Mutational analysis of a nanobody designed against an archaeal WYL domain

The starting design is a 124-residue nanobody (VHH), modelled mainly through its CDR3 loop against a WYL domain-containing protein from Methanosarcinales archaeon ANME-2c ERB4. All structures and binding effects described here are computed rather than measured.

Target sequence: MNARICDVIRDRKIIRFSYSGGFRKVEPFCHGISTVGNDMLRGWQIDGYSESGKPQGWKLFRVDMIPRLTITDEAFEGRRPGYTPKDSAMTTVYCHV

Starting design: QVKLEESGGGSVQTGGSLRLTCAASGRTSSIGVMGWFRQAPGKEREFVSGITSNGRPAGYADSVKGRFTISRDNAKNTVDLQMNSLKPEDTAIYYCAAEVVNAGSPYPDDYDYWGQGTQVTVSS

Numbering is sequential along each chain, not an antibody scheme, and residues belong to the binder unless assigned to the target. CDR3 residues 101–104 lie against the target's strands and the loop bearing T35, while P106 and Y107 rest on target S88 and A89. D110 pairs with target R42, and CDR2 meets target T35 and V36. Each variant is made from the incumbent, the best design so far, and compared with it.

1. The first variant combines A103->V, S105->A and Y107->H in CDR3. A103 lies on target M40, its backbone bonded to target S34 and T35; S105 grazes target L60 and A89; Y107 hydrogen-bonds to the target S88 backbone. The model suggests that these mutations leave affinity far lower than before. No reliable pose emerges, though branched valine may crowd the space around 103.

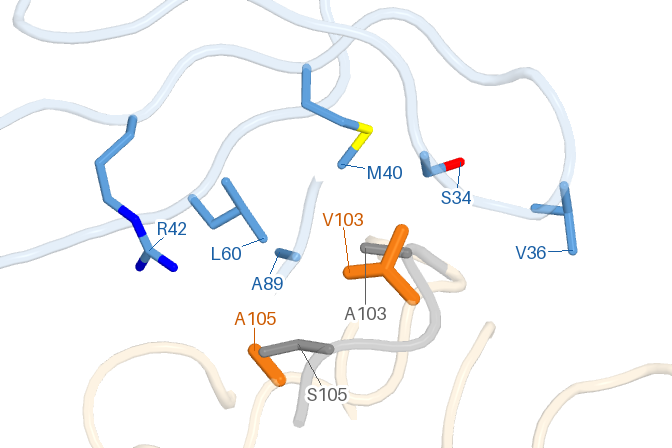
A103->V and S105->A near target S34, M40, L60 and A89, with old side chains gray, new ones orange and target residues blue. Here and below, any dashes link polar atoms that lie close in one sampled model; the description keeps to bonds found in a majority of the models.

2. T52->F replaces a CDR2 contact with target V36, and D110->F replaces the salt bridge to target R42. What the pair does is sharply reduce predicted binding. The complex cannot be placed with confidence; added bulk and the lost charge pairing are both plausible causes.

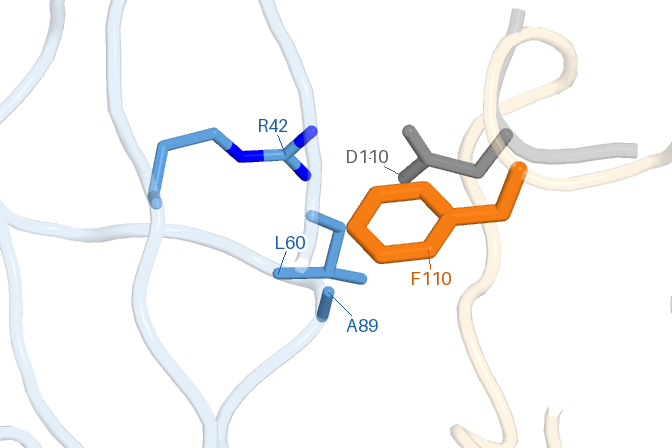
D110->F near target R42, L60 and A89, laid onto the earlier design's pose.

3. A58->L alters a CDR2 residue whose backbone bonds to target T35, A103->I enlarges the side chain on target M40, and D110->E lengthens the partner of target R42. Modelled together, they appear to impair binding severely. The pose is uncertain, but since the charge at 110 survives, shape seems the likelier problem.

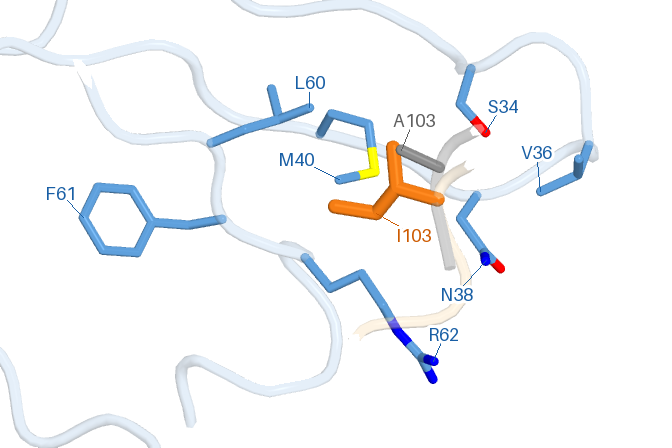
A103->I near target S34, M40 and L60, laid onto the earlier design's pose.

4. A58->S, A103->T, S105->D and Y107->Q put polar side chains at positions facing target T35, M40, L60 and S88, respectively. Predicted affinity falls steeply relative to the incumbent. No dependable pose is found, and although a branched residue again occupies 103, its share cannot be separated.

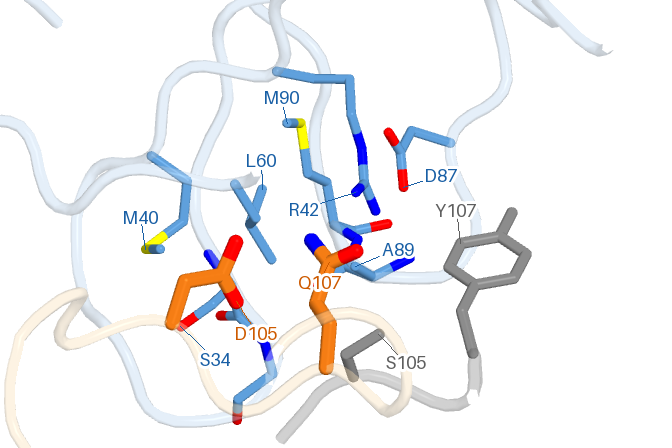
Y107->Q and S105->D near target R42, L60, D87 and A89, laid onto the earlier design's pose.

5. V33->Y enlarges a CDR1 residue that only brushes target V36, while V101->S shrinks one packed against target M40, L60, F61 and R62. The model suggests that affinity is higher than before, and this variant becomes the incumbent. Y33 rests on target V36, and S101 hydrogen-bonds to target Y19 and the L60 backbone. A103 gains contact with target L60 and D112 with target E51, though A58 loses its bond. A small hydroxyl may satisfy polar groups that valine merely covered, but the ring could contribute too.

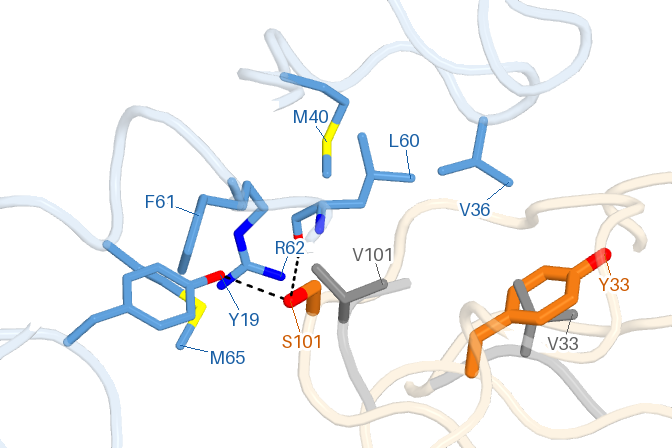
V101->S and V33->Y near target Y19, V36, M40 and L60.

6. V100->L changes a contact with target E51, and S101->D the partner of target Y19 and L60. With them come A103->S, over target M40 and L60, and D110->Y, opposite target R42. The predicted effect is a large loss of binding, without a credible pose. Among several possible causes, aspartate cannot donate a hydrogen bond as serine can.

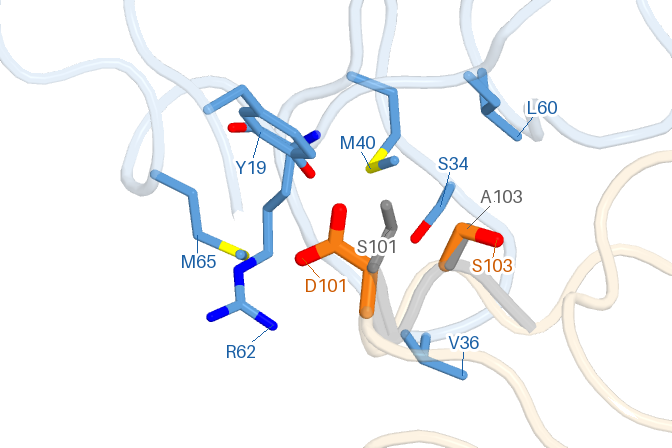
S101->D and A103->S near target Y19, M40 and L60, laid onto the earlier design's pose.

7. This variant carries S101->E beside target Y19, S105->V near target L60, Y107->M at target S88 and D110->R at the salt bridge with target R42. In the model it appears to weaken binding greatly. Its placement is unresolved, but removing the hydroxyl at 101 and setting arginine against arginine could each be costly.

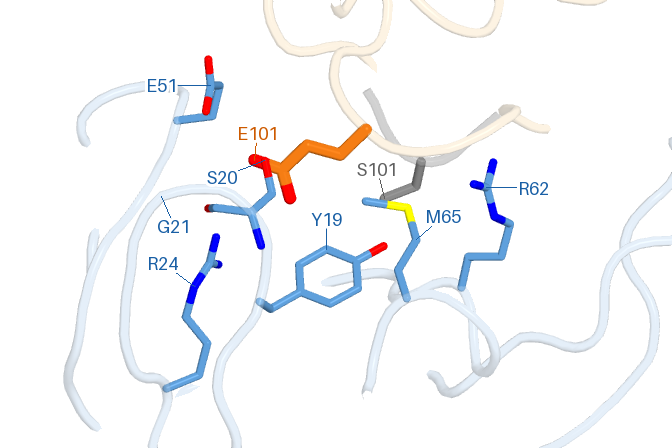
S101->E near target Y19, E51 and R62, laid onto the earlier design's pose.

8. Y33->F trims the hydroxyl from the ring on target V36, S101->F replaces the serine bonded to target Y19, and P106->T replaces the proline on target S88 and A89. Computed affinity drops far below the incumbent's, and no pose is trustworthy. A ring may not fit at 101, and losing proline may loosen CDR3.

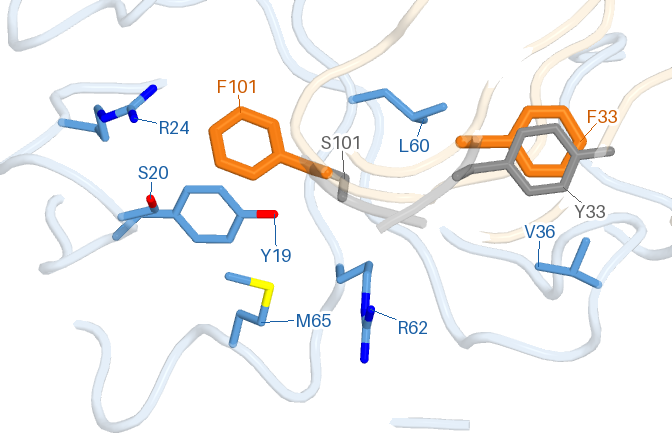
S101->F and Y33->F near target Y19, V36, L60 and R62.

9. S101->H enlarges the partner of target Y19 and L60, and G104->L adds a side chain where the backbone bonds to target T35. The model puts affinity much lower than before and settles on no pose. Either residue could obstruct the close approach of CDR3.

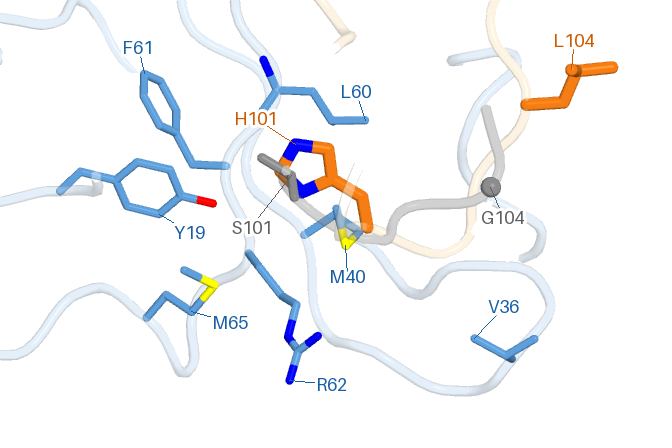
S101->H and G104->L near target Y19, V36, M40 and L60.

10. R27->V removes a CDR1 salt bridge with target E51, Y33->F alters the ring on target V36, and Y107->D replaces a residue packed on target S88 and A89. Together they boost predicted binding and are carried forward. F33 still covers target V36, but V27 has no steady partner and D107 only skims target S88. Also lost are the contacts of A103, P106 and D110 with target T35, A89 and L60, respectively. The contacts do not explain this gain.

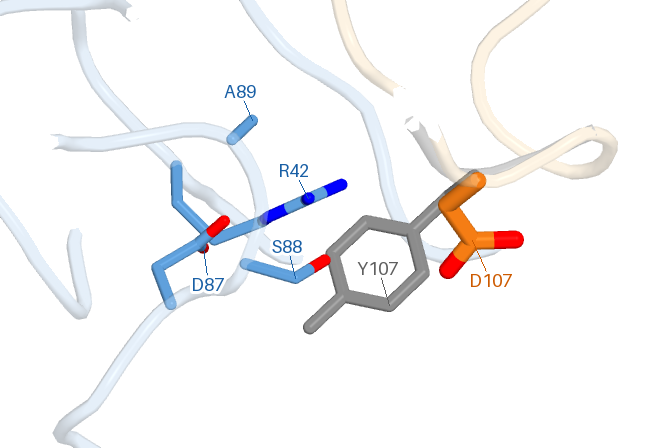
Y107->D near target R42, D87, S88 and A89.

11. V100->L and Y113->M change CDR3 residues that lie against target E51, the tyrosine also hydrogen-bonding to it. As modelled, they appear to impair binding heavily. L100 keeps its contact, M113 scarcely reaches, and although A103 regains target T35, S101 loses its bonds to target Y19, L60 and R62. Changes around target E51 may therefore displace the neighbouring serine.

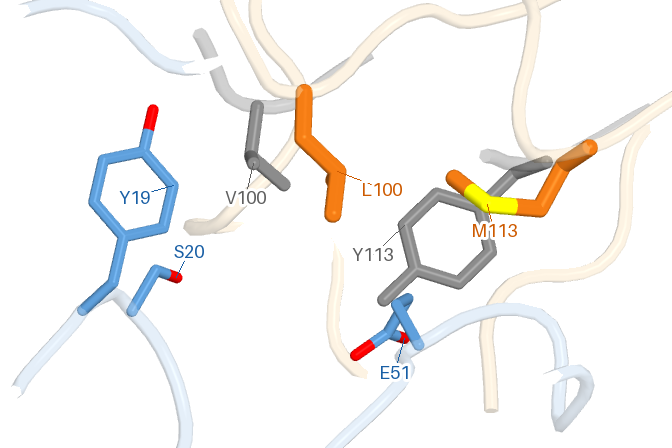
V100->L and Y113->M near target Y19, S20 and E51.

12. V100->I and Y113->F again alter the residues on target E51, while A103->E introduces charge against target M40 and L60. Predicted affinity decreases greatly, with no convincing pose. A carboxylate buried on that hydrophobic patch is a likely, though unisolated, cause.

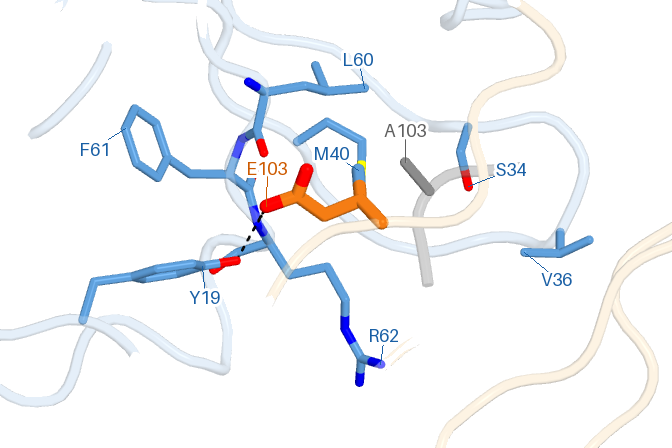
A103->E near target S34, M40, L60 and F61.

13. V27->R restores arginine at a position now without steady contact, and T52->S trims a residue on target V36. N102->D changes a residue whose backbone bonds to target N38, and D107->R reverses the charge near target S88. The model suggests higher affinity, and all four mutations enter the new incumbent. D102 keeps the backbone bond and adds a salt bridge to target R62. R107 pairs with target D87 and hydrogen-bonds to target S88, despite lying near the like-charged target R42. S52 stays on target V36 and R27 remains unengaged, so the new charge pairs probably account for the gain.

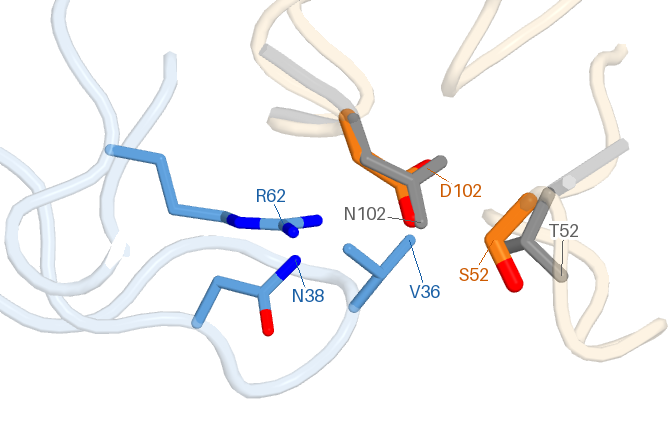
N102->D and T52->S near target V36, N38 and R62.

14. V100->T and D112->E modify contacts with target E51, and S101->G deletes the side chain bonded to target Y19 and L60. Their predicted effect is to reduce binding. E112 still meets target E51, but T100 and G101 make only glancing contacts, including with target Y19 and M65. The missing serine hydroxyl is a reasonable explanation.

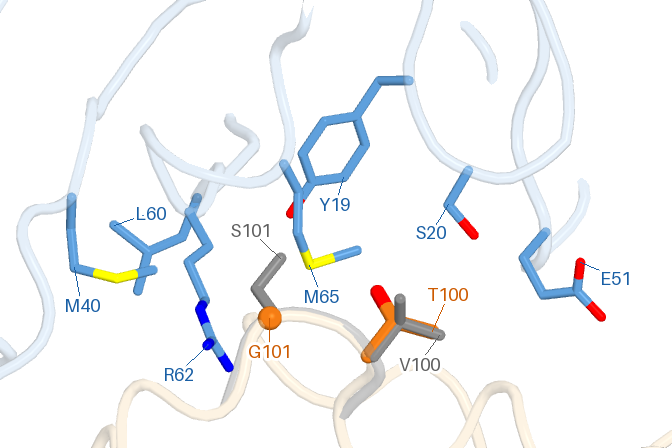
S101->G and V100->T near target Y19, E51, L60 and M65.

15. A103->R places a long cation on target M40 and L60, and R107->D reverses the partner of target D87. Modelled binding appears severely impaired, and no pose is secure. Because an earlier incumbent carried D107, suspicion falls mainly on 103, although the lost salt bridge may add to the cost.

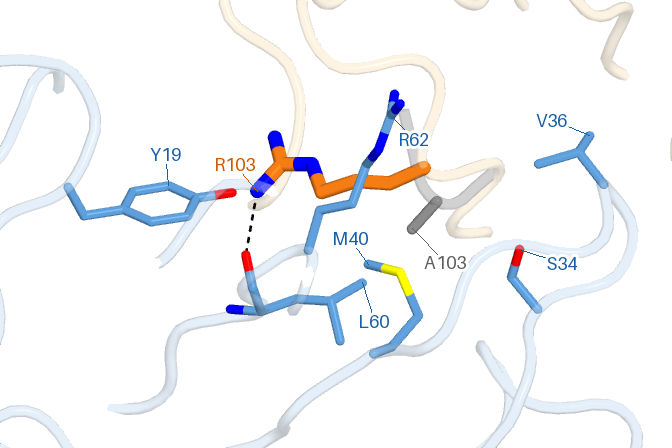
A103->R near target S34, M40, L60 and R62.

16. S52->P changes a CDR2 contact with target V36, and Y113->F removes the hydroxyl bonded to target E51. Predicted affinity roughly matches that of the incumbent, which is retained. P52 and F113 lie against the same partners, suggesting that neither hydroxyl is essential.

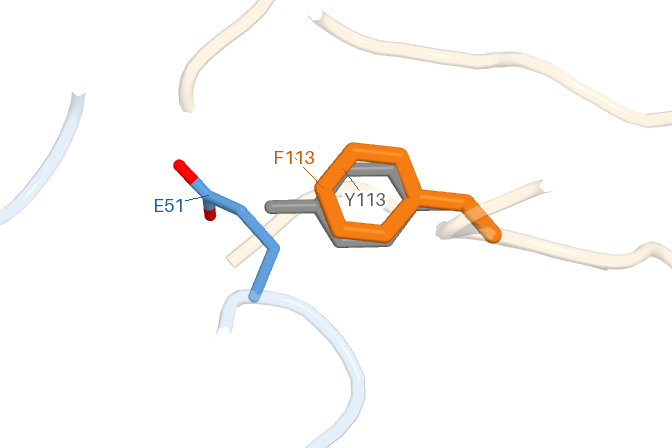
Y113->F beside target E51.

17. F33->Y alters the ring on target V36, G104->S the glycine bonded to target T35, and D112->G a contact with target E51. The model suggests that affinity is far lower than before. S104 bonds to target T35 and presses on target V36, which Y33 and S52 now leave. G112 barely reaches target S52, V100 loses target E51, and S101 loses target Y19. Since Y33 was accommodated earlier, crowding at 104 or slack at 112 seems more likely responsible.

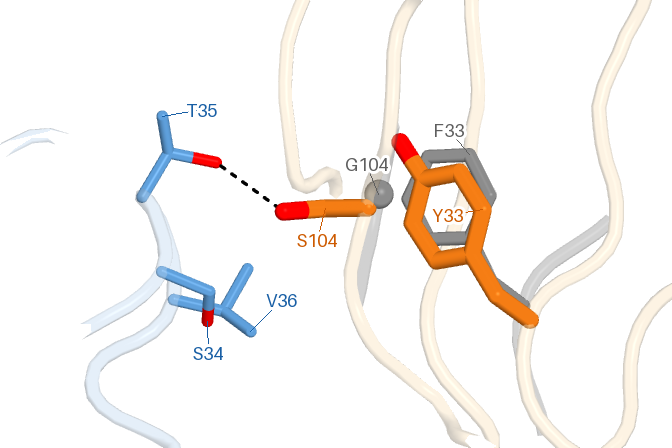
G104->S and F33->Y near target S34, T35 and V36.

18. R56->W replaces a CDR2 arginine bonded to the target V36 backbone, P106->N the proline on target S88 and A89, and D110->Y the partner of target R42. The combination greatly reduces predicted binding. The nanobody adopts a different pose, with W56 on target K54, Y110 on target Y19, S20 and M65, and N106 grazing target S20 and E51. The replaced residues may jointly hold the original orientation.

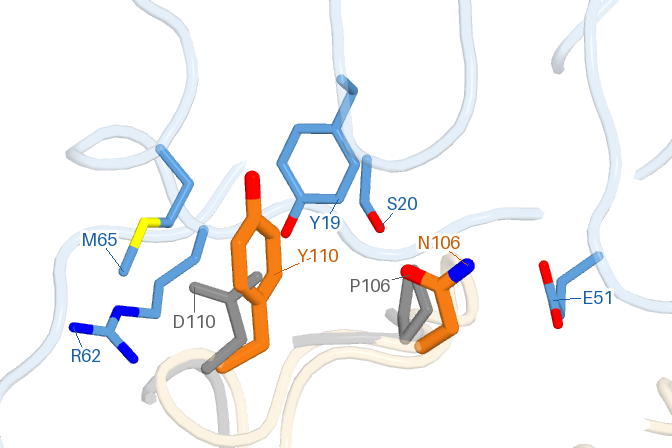
D110->Y and P106->N near target Y19, S20, E51 and M65, with the old binder laid onto the new pose.

19. D102->G removes the side chain paired with target R62, and D112->E lengthens a contact with target E51. In the model, binding appears much weakened. E112 keeps its contact and S105 gains target A89, but G102 merely brushes target V36 and N38. S52 leaves target V36, and S101 loses target Y19 and L60. Glycine probably both forfeits the salt bridge and loosens the loop.

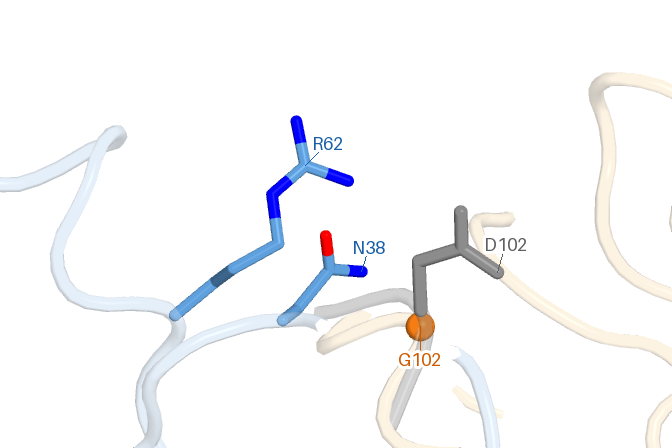
D102->G near target N38 and R62.

The best design is variant 13, which has a confidently modelled interface and is predicted to bind far better than the start. Its net mutations are V33->F, T52->S, V101->S, N102->D and Y107->R.

Final design: QVKLEESGGGSVQTGGSLRLTCAASGRTSSIGFMGWFRQAPGKEREFVSGISSNGRPAGYADSVKGRFTISRDNAKNTVDLQMNSLKPEDTAIYYCAAEVSDAGSPRPDDYDYWGQGTQVTVSS

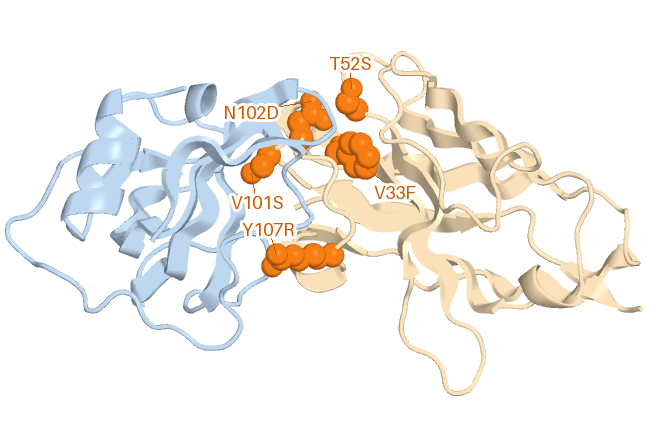
The final complex, with the target pale blue, the binder pale orange and side chains that differ from the start as orange spheres.

The predictions favor a compact CDR3 core. This means serine at 101 for target Y19 and the L60 backbone, aspartate at 102 for target R62, alanine at 103 on target M40 and L60, and glycine at 104, with the loop's backbone bonded to target S34, T35 and N38. Around it they favor proline at 106 on target S88 and A89, arginine at 107 toward target D87, and aspartate at 110 toward target R42. Target V36 suits an aromatic ring at 33, a small residue at 52 and arginine at 56, while target E51 suits V100, D112 and a ring at 113.

They disfavor bulk or charge at 101 and 103, a side chain at 104, glycine at 101 or 102, and loss of the acid at 110. Because every variant changes several positions, these preferences remain inferences from mutations made in combination.